The target is the photosystem II reaction center Psb28 protein of Synechococcus elongatus.

Target sequence: MSAAIQFTRGIDEPVVPDVRLTRSRDGQNGTATFYFDEPQALVGEVRQDITGMYLLDDEGELATREVKAKFINGQPAGLEAVYLMRSPEEWDRFMRFMQRYAEANGLGFTEA

Starting nanobody, numbered sequentially along the chain: EVQLVESGGGLVQPGGSLRLSCAASGFNIEYYINSWVRQAPGKGLEWIGRIYFNGSTNYNPSLKSLVTISRDNSKNTLYLQMNSLRAEDTATYYCATSPPFTPRPDRFDYWGQGTTVTVSS

All structures and effects on binding here are a model's predictions, presumably reasonable but not measured.

## Candidate 1

Which way does predicted affinity move with the binder mutations Y31->S and N54->V?

Downward, so the starting design remains the running best. Its Y31, in CDR1, rests against target R23 and W91, and its N54, in CDR2, against target F109. Losing the aromatic ring may hurt, but the candidate cannot be placed reliably enough to tell.

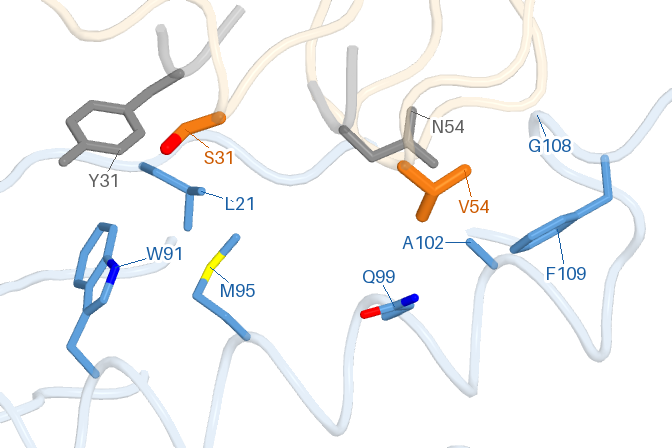
Y31->S and N54->V near target W91 and F109, with old side chains gray, new ones orange and target residues blue. These views use one predicted model apiece and draw its polar contacts as dashes; the text follows the consensus of the predictions, so the two can differ.

## Candidate 2

Before I order F53->W, P99->W and P103->W together, should I expect better or worse binding than the running best?

Far worse, and the mutations are dropped. Binder F53 normally meets target L21, M95 and F109, while in CDR3, P99 touches target D18 and R20, and P103 target V16. Three tryptophans may be too bulky, though no dependable pose shows this.

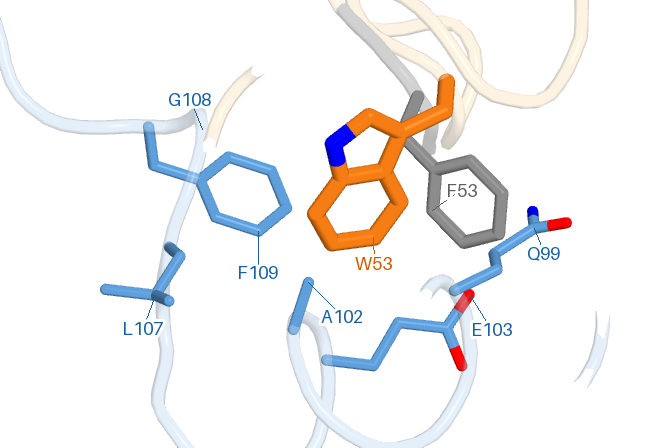
F53->W, with the old binder laid onto the new pose, near target Q99, L107 and F109.

## Candidate 3

Is Y31->T with P99->V and F101->I predicted to be better, worse or a tie?

A tie, so the running best stands. T31 keeps target W91, and V99 keeps proline's partners. In CDR3, I101 preserves the backbone hydrogen bond to target V19 but trades target L21, M95 and F109 for Y101, A102 and L107. The new packing may offset losses that include the salt bridge from binder D109 to target R20.

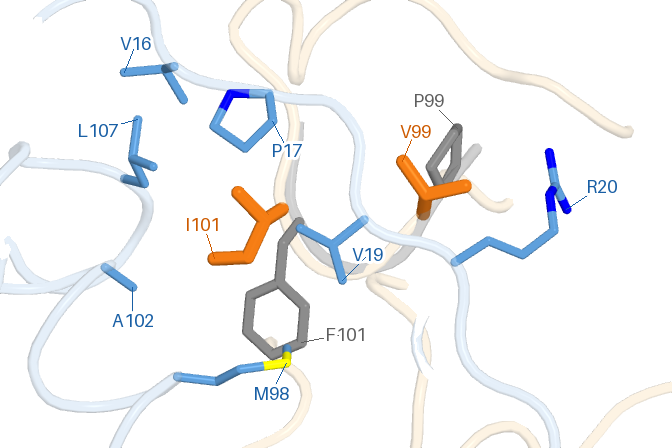
F101->I and P99->V beside target V19, R20 and M98.

## Candidate 4

Where does modelled affinity go with I29->L, Y52->L and N54->D?

It stays about level, and none is kept. Binder position 29 has no steady contact either way. In CDR2, L52 adds target F109 to tyrosine's contact with G108, but D54 only grazes F109 and binder F101 loses it. New hydrogen bonds from binder R50 and N58 to target T110 may balance this.

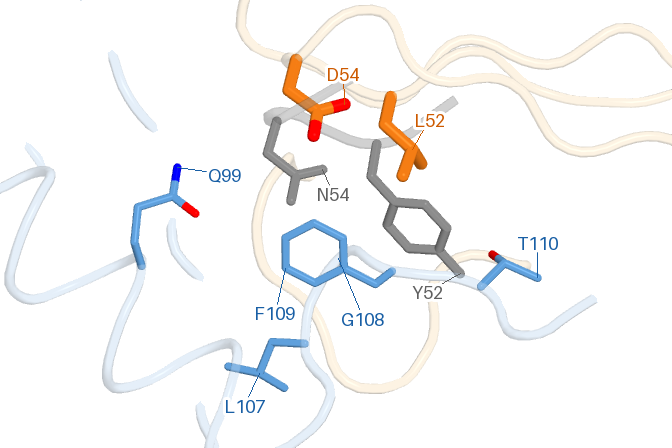
Y52->L and N54->D beside target G108, F109 and T110.

## Candidate 5

Would a candidate with Y31->V, P99->I and F101->W be expected to bind better or worse?

Worse, so it is set aside. Binder F101 lies among target V19, L21, M95, M98 and F109, where tryptophan may fit poorly. That is a guess, since the new pose is uncertain and two other contact residues change too.

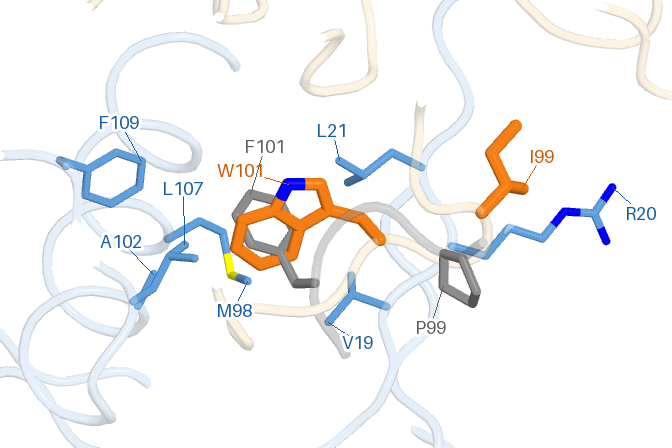
F101->W and P99->I near target V19, R20 and M98.

## Candidate 6

Which prediction fits N54->D with N58->E: better, worse or tie?

Better by a wide margin, making this the running best. D54 lies against target F109 as asparagine did, and binder position 58, also in CDR2, has no steady contact before or after. Elsewhere, binder R104 gains a salt bridge to target D18. The local contacts do not explain so large a gain, and neither mutation can take sole credit.

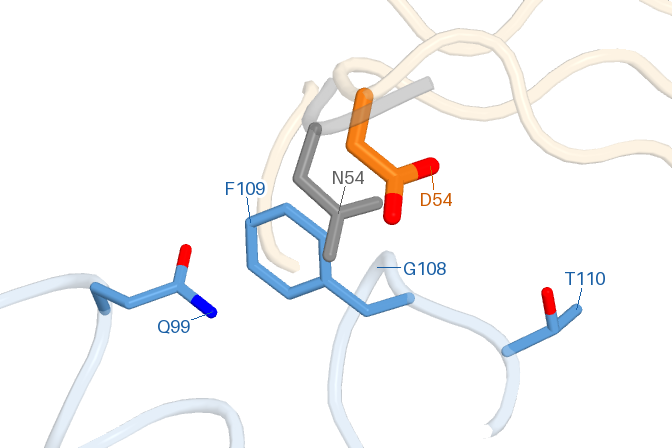
N54->D beside target G108, F109 and T110.

## Candidate 7

In which direction do F53->Y and F101->L move computed affinity?

Downward, so both phenylalanines stay. Y53 loses target L21. L101 keeps the backbone bond to target V19 but shifts from L21, M95 and F109 toward Y101 and L107. Poorer coverage of this hydrophobic patch may matter, although I101 shifts similarly in a tie. Binder R104 also switches its salt bridge from target D18 to D37.

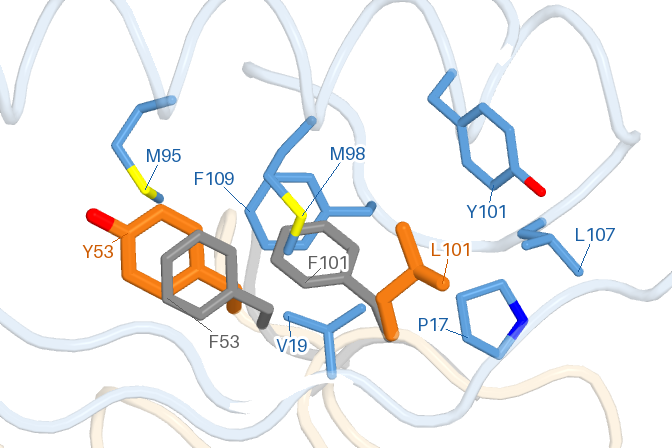
F101->L and F53->Y among target V19, M95, M98 and F109.

## Candidate 8

If I order Y52->N with P100->M, should I expect binding to improve or drop?

To drop, and neither is kept. N52 replaces packing against target G108 with a hydrogen bond to its backbone. In CDR3, M100 keeps target L21 and reaches M95 but leaves V19 and R20, suggesting that a long side chain sits poorly along this strand.

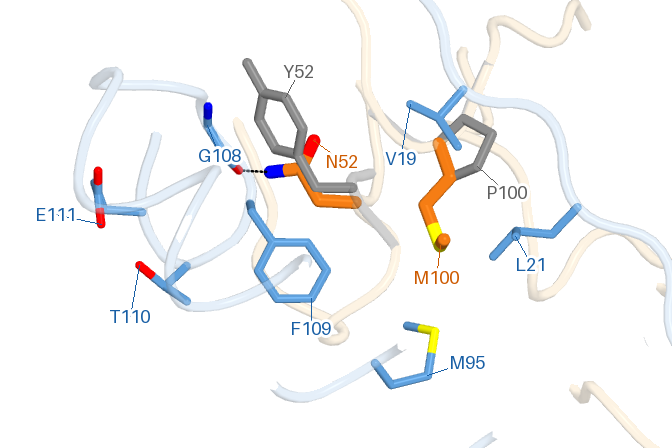
P100->M and Y52->N near target L21, M95 and G108.

## Candidate 9

Better, worse or tie: what is predicted for T57->D with P103->M?

A tie, leaving the running best unchanged. Binder position 57, previously without a steady contact, now brushes target T110. M103 touches target V16 and L107 just as proline does, so this spot seems to accept another nonpolar side chain.

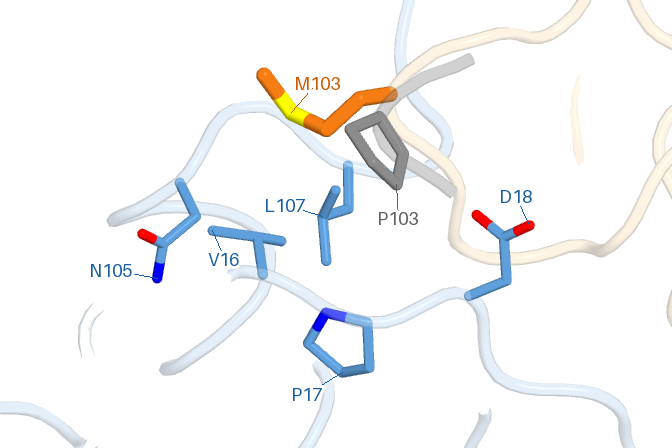
P103->M beside target V16 and L107.

## Candidate 10

How does predicted affinity respond to P99->F and F101->E?

It falls sharply, and both are discarded. No reliable pose emerges. Glutamate would put a charge in the hydrophobic patch that binder F101 occupies, and a ring at 99 might crowd target D18 and R20. Either could be responsible.

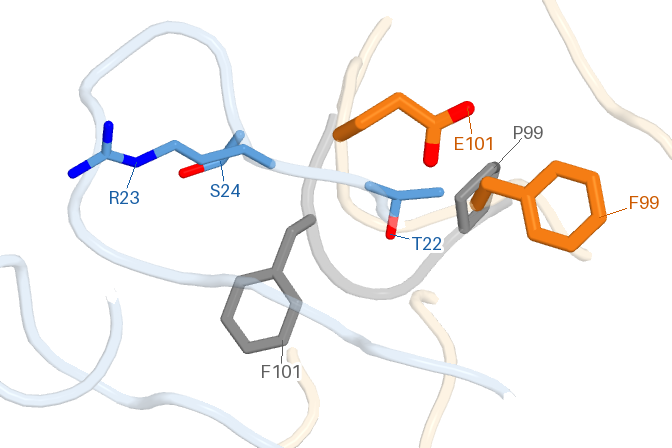
F101->E and P99->F, with the old binder laid onto the new pose, near target T22, R23 and S24.

## Candidate 11

I'm considering S56->R with P100->A. Is it predicted to bind better or worse than the running best?

Better, and both carry forward. In CDR2, position 56 merely swaps a glancing contact with target F109 for one with E111. A100 keeps target L21 and gains a backbone hydrogen bond to V19. Alanine has the backbone NH that proline lacks, a plausible reason for the gain, though the mutation is not tested alone.

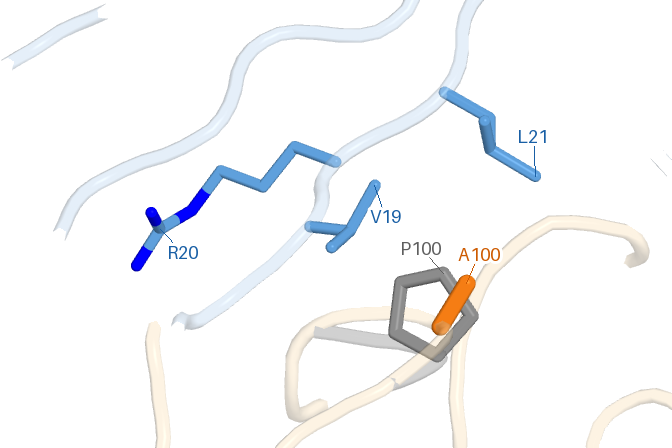
P100->A beside target V19, R20 and L21.

## Candidate 12

Do N28->D, Y31->F and D54->G together come out better, worse or tied in the prediction?

Slightly better, giving a new running best. In CDR1, D28 begins to graze target R23, and F31 keeps tyrosine's contacts with target L21, R23 and W91, so the hydroxyl seems dispensable. G54 exchanges packing on target F109 for a backbone hydrogen bond with A112, perhaps helped by glycine's flexibility.

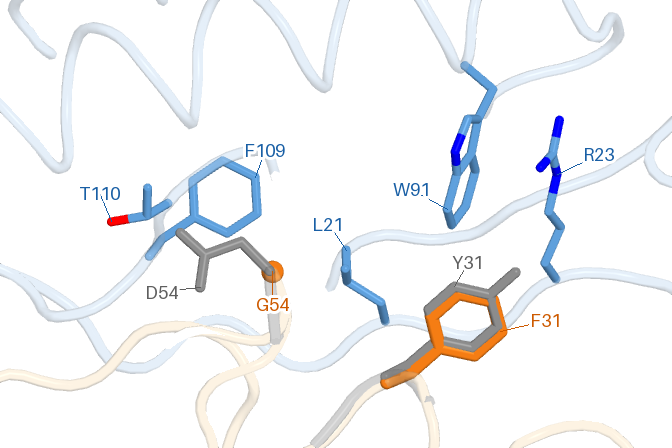
Y31->F and D54->G near target R23, W91 and F109.

## Candidate 13

Which way does modelled affinity go with G54->D and E58->N?

Downward, so the running best holds. D54 regains target F109 but gives up the backbone bond to A112. Unlike glutamate, N58 lies against target T110, E111 and A112 and hydrogen bonds to their backbone. These added contacts do not explain the drop, and they show that more contact need not predict tighter binding.

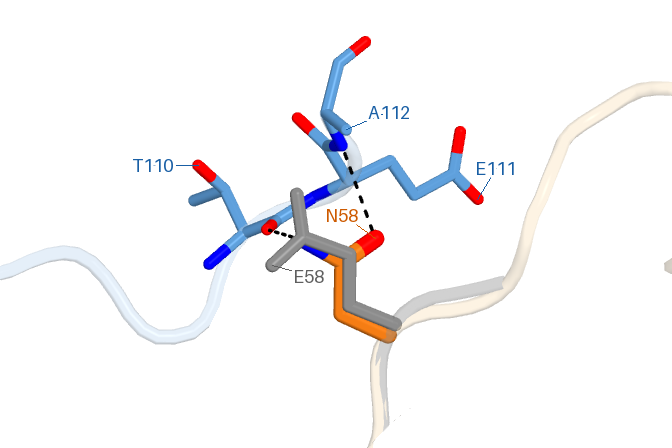
E58->N beside target T110, E111 and A112.

## Candidate 14

Would ordering G54->H with R56->S get me better or worse predicted binding?

Neither; it is about the same, and they are not kept. H54 replaces the backbone bond to target A112 with packing on F109 and A112. S56 hydrogen bonds to target T110, which arginine only skims. The exchanges may roughly cancel.

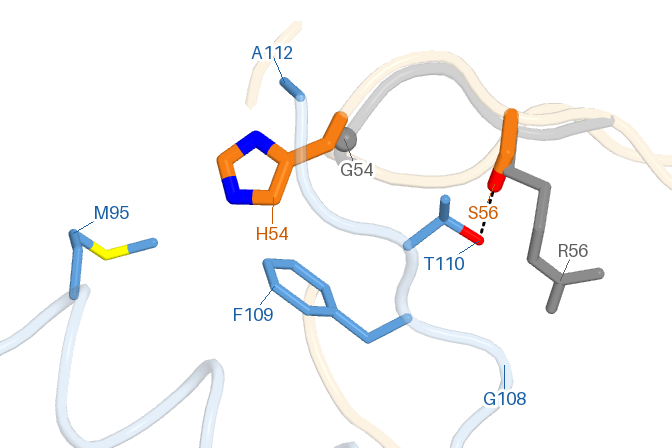
G54->H and R56->S near target F109, T110 and A112.

## Candidate 15

Is the prediction for G54->N with A100->P better, worse or a tie?

Far worse, so both are rejected. N54 rests on target F109, and P100 on target V19 and L21, but their backbone bonds to A112 and V19 are gone. Since position 54 loses its bond in candidate 14's tie, proline's missing NH is the likelier cause, though this is an inference.

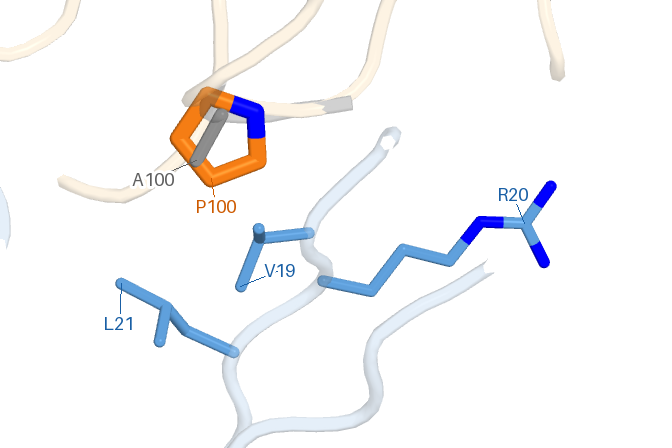
A100->P beside target V19, R20 and L21.

## What does this target want from a binder?

The overall best is candidate 12, predicted to bind far better than the start. It carries N28->D, Y31->F, N54->G, S56->R, N58->E and P100->A.

Final sequence: EVQLVESGGGLVQPGGSLRLSCAASGFDIEFYINSWVRQAPGKGLEWIGRIYFGGRTEYNPSLKSLVTISRDNSKNTLYLQMNSLRAEDTATYYCATSPAFTPRPDRFDYWGQGTTVTVSS

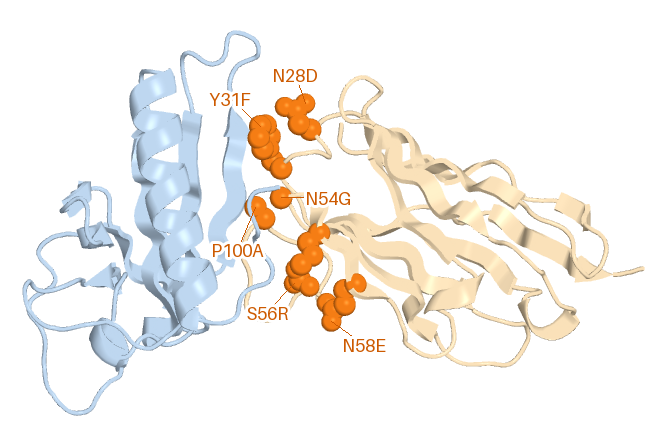
The final complex, with the target pale blue, the binder pale orange and side chains that differ from the start as orange spheres.

The predictions favor a CDR3 that pairs with the target strand from D18 to L21. Binder A100, small and with a free NH, and F101 both form backbone hydrogen bonds with target V19. Binder P99 and P103 pack alongside, T102 hydrogen bonds to target D18, and binder D109 forms a salt bridge with target R20.

They also favor hydrophobic side chains on the neighboring surface: binder F31 against target L21, R23 and W91, F53 against target L21, M95 and F109, and F101 against target V19, M98 and F109. Near the target's C-terminal loop, the preferred binder combination is Y52, flexible G54 and acidic E58, though no steady contact explains the last.

Mutations always come in groups here, so the warnings are tentative. The predictions disfavor proline or methionine at binder position 100, glutamate or tryptophan at 101, and large aromatic rings at 99.